# A minibinder against an acyl carrier protein

The surface this binder covers is a patch of methionines and other nonpolar side chains, bordered by acidic residues. It belongs to our target, an acyl carrier protein from an unclassified Roseateles. Nothing here is measured in a lab: structures and outcomes alike are computer predictions.

Here is the target: MTETSSTLREILAEAMGINTSGFGAHTLLLGVVPELDSMSVMEVVMALEQRFEIDLADDELDASVFVSFGSLERYLLRRLQMGNKAALA

And here is the starting binder: PRDEFVSLMARLTPRSVRLFKVFIRFYFLENRLPGMDYALSIIDEILEAGGDEKKRGEKINLLYNVLAGHGSKAVESSIEQAEKLLPAQ

Predicted complex (target, then binder):
């Protein structure tokens, strides 16, 4: 349970208009949660960029990223690690 | 709807065009629309045109034709998303 996980749940809740407090690594998203569609995916992407101050406008952001809460969290953590390396270089 | 789409797309920053590409990817997957790779390649050409306003405008109009070929809902959804990607005030 990290601050990143809590922030991600808030972003998902806001974008989809649902309660995400019970979301964990195995919670399935795309194709399972009907509120997650192309428009709410974009709401999530833009909120992630704003809250975490990262750039997600690239070709690596595909449907596999949104399969589960765990997959989305791992993607976000990877992008945060990339951003930290760039800032330290 | 063409004029509205073209006007909105012309006003997007390169970063917002890349975010619009993400939206198009998920929209085509969500609706199982054929021709996703072609639509994405046109968006790449919009980015590659840069300051060449004539070429950029030609590619934006080509993208409109592709979206309109999928029906009025595809155009309407694209306009809505492009509007959200405009800079604030």
């Amino acid at each position: 349970m990290t601050e990143t996980s809590s922030t991600l749940r808030e972003i998902l809740a806001e974008a989809m208009g649902i309660n995400t407090s019970g979301f964990g690594a195995h919670t399935l998203l795309l194709g399972v949660v009907p509120e997650l569609d192309s428009m709410s995916v974009m709401e999530v992407v833009m909120a992630l960029e704003q809250r975490f101050e990262i750039d997600l406008a690239d070709d690596e952001l595909d449907a596999s990223v949104f399969v589960s809460f765990g997959s989305l969290e791992r993607y976000l953590l990877r992008r945060l690690q990339m951003g930290n390396k760039a800032a330290l270089a | 709807p063409r004029d509205e789409f073209v006007s909105l797309m012309a006003r997007l920053t390169p970063r917002s065009v890349r975010l619009f590409k993400v939206f198009i990817r998920f929209y085509f997957l969500e609706n199982r629309l054929p021709g996703m790779d072609y639509a994405l390649s046109i968006i790449d050409e919009i980015l590659e045109a840069g300051g060449d306003e004539k070429k950029r405008g030609e590619k934006i109009n080509l993208l409109y034709n592709v979206l309109a070929g999928h029906g009025s809902k595809a155009v309407e959804s694209s306009i809505e998303q492009a509007e959200k990607l405009l800079p604030a005030q």

The binder's second helix lies across the patch, and its fifth helix approaches target Met39, Met42 and Glu43. Every substitution is in the binder, and each trial is built on, and compared with, the best design so far.

1. We begin with leucine 19 to isoleucine and phenylalanine 26 to threonine. The pair underperforms badly in silico, and no reliable complex is predicted. Binder Phe26 had rested against target Ser38, Val41, Asp62, Ala63 and Phe66. Threonine is probably too small to fill that space, though Ile19 may share the blame.

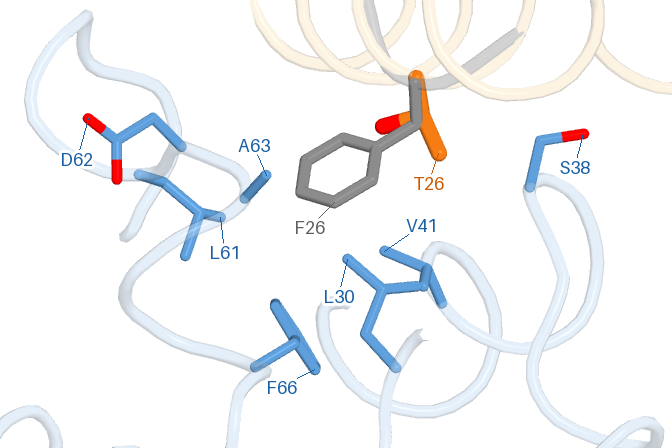
Phenylalanine 26 to threonine, overlaid on the earlier pose near target Val41, Ala63 and Phe66, with the old side chain gray, the new one orange and target residues blue. These views use one predicted model apiece and draw its polar contacts as dashes; the text follows the consensus of the predictions, so the two can differ.

2. Next come arginine 15 to asparagine, leucine 19 to arginine, phenylalanine 23 to isoleucine and phenylalanine 26 to asparagine. The set is computed to be strongly unfavorable, with no trustworthy pose. It removes both aromatic rings from the nonpolar patch, along with the arginine that paired with target Glu49 and Asp55. Any of these losses could matter.

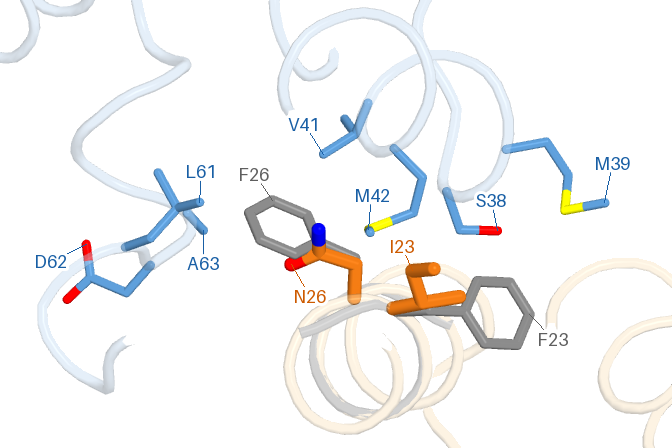
Phenylalanine 26 to asparagine and phenylalanine 23 to isoleucine, overlaid on the earlier pose near target Ser38, Val41 and Met42.

3. Glutamate 30 to asparagine, with glutamine 81 to phenylalanine, underperforms in silico. Asn30 avoids a like charge beside target Asp37 but gives up hydrogen bonds to target Ser38. Phe81 reaches target Met39, Met42 and Met46, while binder Lys84 loses its salt bridge to target Glu43. The polar losses may outweigh the added packing.

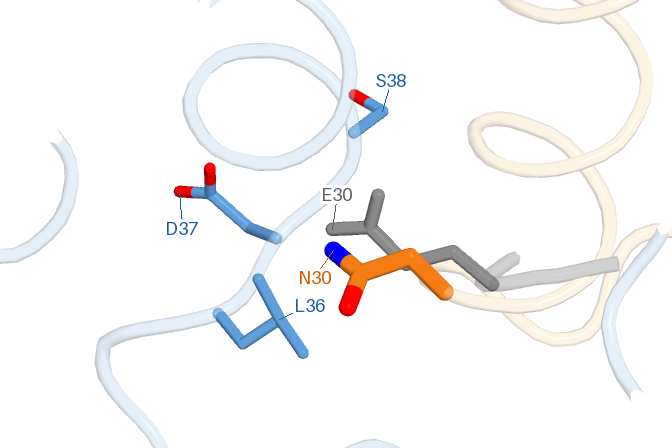
Glutamate 30 to asparagine, beside target Asp37 and Ser38.

4. Now take arginine 18 to tryptophan, lysine 21 to histidine, phenylalanine 23 to tyrosine and tyrosine 27 to asparagine. Together they underperform by a wide margin in silico. Trp18 adds packing but drops a hydrogen bond to the backbone of target Ala57, and His21 loses the salt bridge to target Asp59. Tyr23 keeps target Ser38 but leaves Met39 and Met42, perhaps because its hydroxyl suits them poorly.

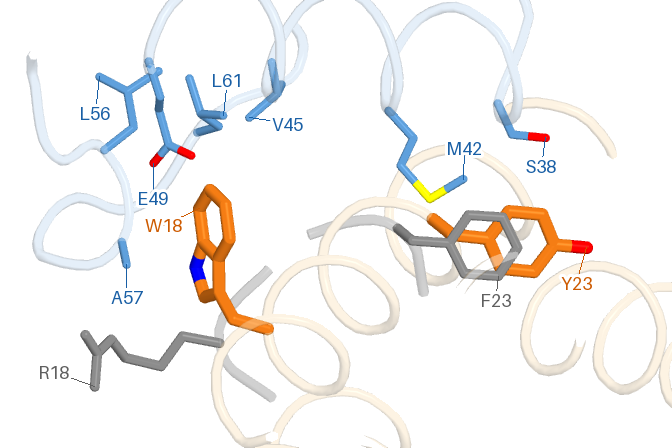
Arginine 18 to tryptophan and phenylalanine 23 to tyrosine, with target Ser38, Met42 and Ala57.

5. Phenylalanine 23 to leucine and lysine 84 to arginine are computed to be highly unfavorable. The binder cannot be placed with confidence. Arginine preserves the charge that paired with target Glu43, so suspicion falls on losing the ring that covered target Ser38, Met39 and Met42.

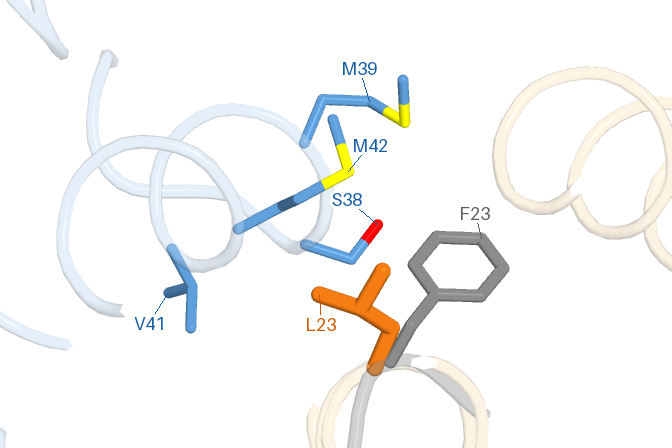
Phenylalanine 23 to leucine, near target Ser38, Met39 and Met42.

6. This trial combines arginine 18 to histidine, lysine 21 to glutamate, lysine 84 to isoleucine and leucine 85 to tyrosine. It underperforms severely in silico, leaving the pose uncertain. Both lysines had formed salt bridges, with target Asp59 and Glu43, and Glu21 would put acid against acid. Stripping positive charge plausibly hurts on so acidic a surface.

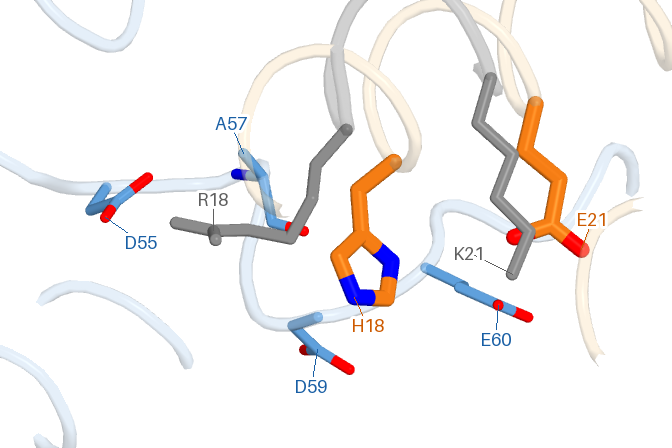
Arginine 18 to histidine and lysine 21 to glutamate, near target Asp55, Ala57 and Asp59.

7. Leucine 19 to aspartate, arginine 25 to lysine, glutamate 80 to tryptophan and glutamine 81 to isoleucine are computed to be neutral overall. Asp19 abandons its nonpolar packing and sits near the like charge of target Glu49. There may be compensation, since Ile81 adds target Met39 and binder Arg18 pairs with target Asp55.

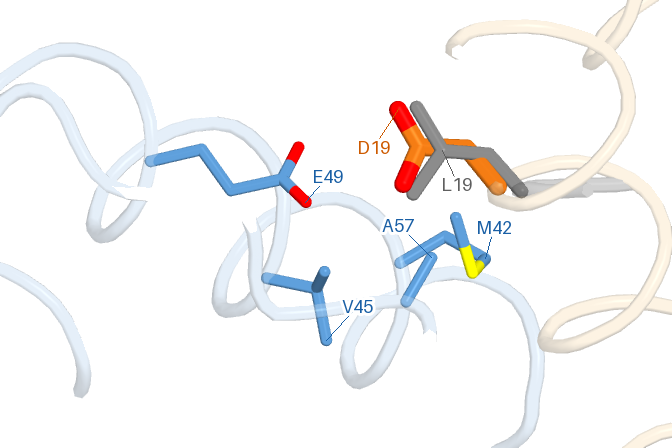
Leucine 19 to aspartate, with target Met42, Glu49 and Ala57.

8. With arginine 15 to lysine, leucine 19 to lysine, valine 22 to isoleucine and glutamate 80 to lysine, performance in silico is about level. Lys15 loses the salt bridges to target Glu49 and Asp55, but Lys19 picks up Glu49, a possible trade. Ile22 covers target Met42 and Leu61 as valine did.

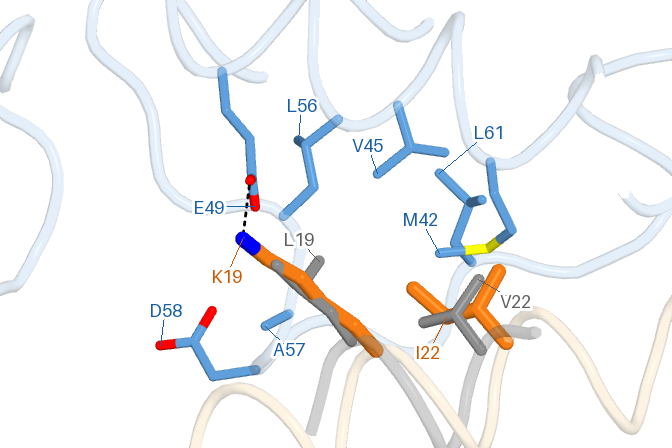
Leucine 19 to lysine and valine 22 to isoleucine, with target Met42, Glu49 and Leu61.

9. Tyrosine 27 to phenylalanine and leucine 85 to phenylalanine also come out even in silico. Phe27 only grazes target Ser38, while Phe85 settles against target Met42 and Met46, where leucine hardly reached. The extra nonpolar contact brings no net predicted gain.

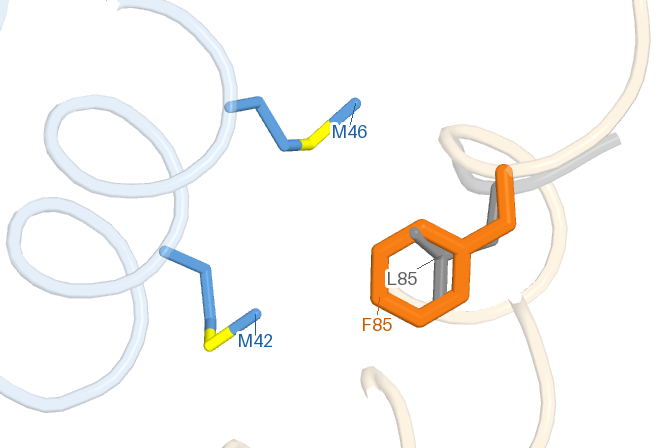
Leucine 85 to phenylalanine, beside target Met42 and Met46.

10. Asparagine 61 to glutamine, with glutamine 81 to methionine, outperforms in silico, and both are carried forward. Binder position 61 has no lasting target contact. Met81 extends its packing from target Met42 to Met39, although binder Lys84 loses target Glu43. A flexible nonpolar chain may suit these methionines, but Ile81 and Phe81 reached them too, so contact alone does not explain the gain.

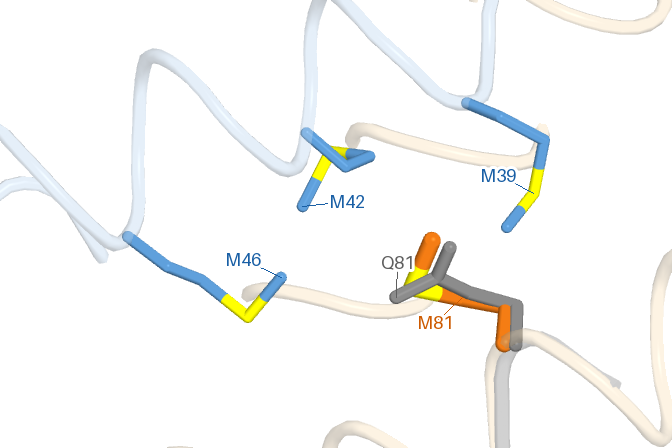
Glutamine 81 to methionine, among target Met39, Met42 and Met46.

11. Serine 72 to proline and proline 87 to alanine are computed to be favorable, and both stay. Neither position holds a contact with the target, before or after, so the interface offers no explanation. Both lie in the binder's fifth helix, and the effect may come through its shape or stability.

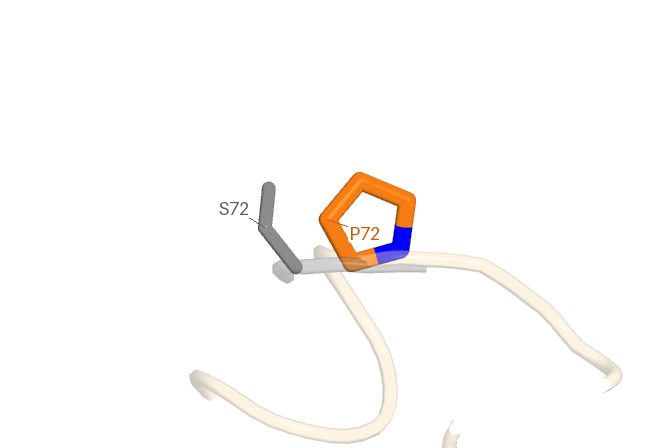
Serine 72 to proline, with no target residue close enough to draw.

12. Leucine 19 to lysine and glutamate 80 to lysine, now on this updated binder, are computed to be neutral. Lys19 keeps target Met42 and Ala57 and adds a salt bridge to Glu49, while Lys80 drifts from target Met39. A new ion pair evidently need not improve the prediction.

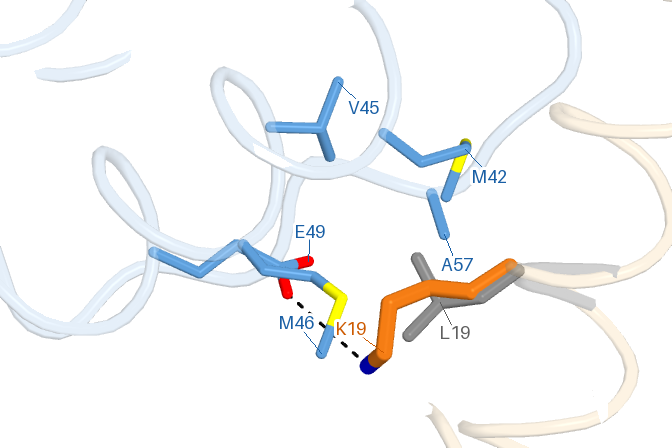
Leucine 19 to lysine, with target Met42, Glu49 and Ala57.

13. Pairing leucine 19 to lysine with alanine 82 to leucine makes little difference in silico. Lys19 again pairs with target Glu49 and now also touches Met46, while Leu82 stays off the interface. Lysine seems an even exchange for leucine here.

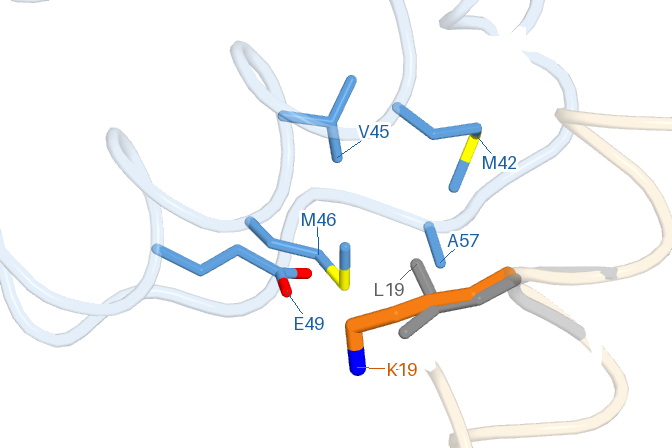
Leucine 19 to lysine, with target Met42, Met46 and Glu49.

14. Lysine 21 to tyrosine, valine 22 to glycine, tyrosine 27 to glycine and glutamate 80 to alanine underperform heavily in silico. The salt bridge to target Asp59 disappears, and the smaller residues only brush target Met42, Ser38 and Met39. The glycines may also loosen the binder's second helix.

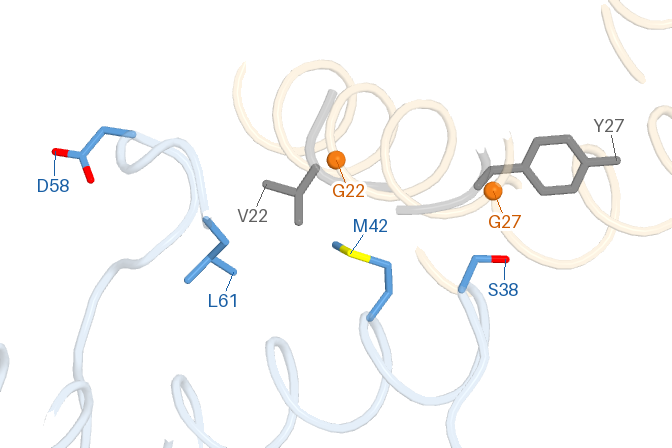
Valine 22 to glycine and tyrosine 27 to glycine, near target Ser38, Met42 and Leu61.

15. Phenylalanine 23 to isoleucine, with tyrosine 27 to phenylalanine, is computed to be very unfavorable. Ile23 shifts from target Met39 toward Val41 and Val45, and binder Leu19 and Val22 lose target Met42. Phe27 still meets target Ser38 and was tolerated in trial 9, so Ile23 is the likelier cause.

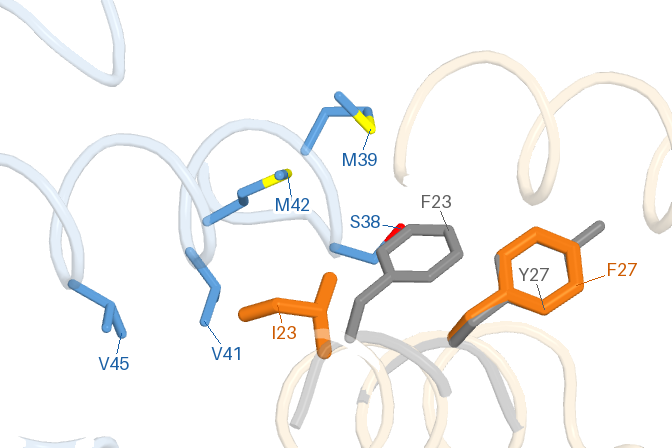
Phenylalanine 23 to isoleucine and tyrosine 27 to phenylalanine, with target Ser38, Met39 and Met42.

16. Leucine 19 to arginine, methionine 36 to glutamate, glutamate 76 to serine and glutamate 80 to lysine outperform in silico, and all are kept. Arg19 trades target Met42 and Ala57 for Met46 and a salt bridge to Glu49, and binder Arg18 pairs with target Asp55. Lys80 touches target Met39, while Glu36 and Ser76 make no steady contact. The lysine variants formed those salt bridges without benefit, so the contacts do not single out a cause.

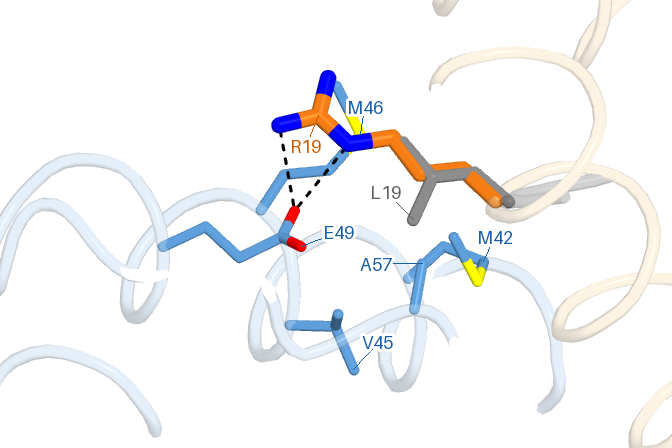
Leucine 19 to arginine, with target Met42, Met46 and Glu49.

The best design overall carries the substitutions from trials 10, 11 and 16. It far outperforms the start in silico, with a confidently predicted interface.

Its sequence is: PRDEFVSLMARLTPRSVRRFKVFIRFYFLENRLPGEDYALSIIDEILEAGGDEKKRGEKIQLLYNVLAGHGPKAVSSSIKMAEKLLAAQ

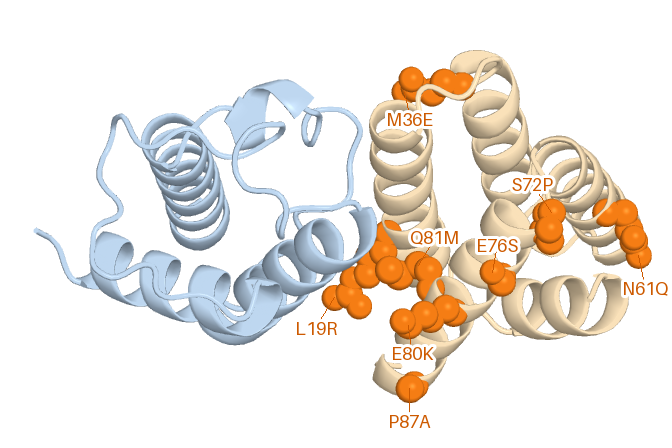
The final complex, with the target pale blue, the binder pale orange and side chains that differ from the start as orange spheres.

So what does this target want? The predictions favor phenylalanine at binder position 23, over target Met39 and Met42, and at 26, against target Val41, Ala63 and Phe66. Every trial replacing either ring fares far worse, though none changes it alone. Valine or isoleucine at binder position 22, and methionine at 81, suit the nonpolar patch.

Around that patch, the predictions favor positive side chains: binder Arg15, Arg18, Lys21, Arg25 and Lys84 facing target Glu49, Asp55, Asp59 and Glu43. Binder position 19 is permissive, with arginine in the best design, and binder Glu30 seems worth keeping for its hydrogen bonds to target Ser38. They argue against shrinking the aromatic core, putting glycines in the second helix, or removing several positive charges at once.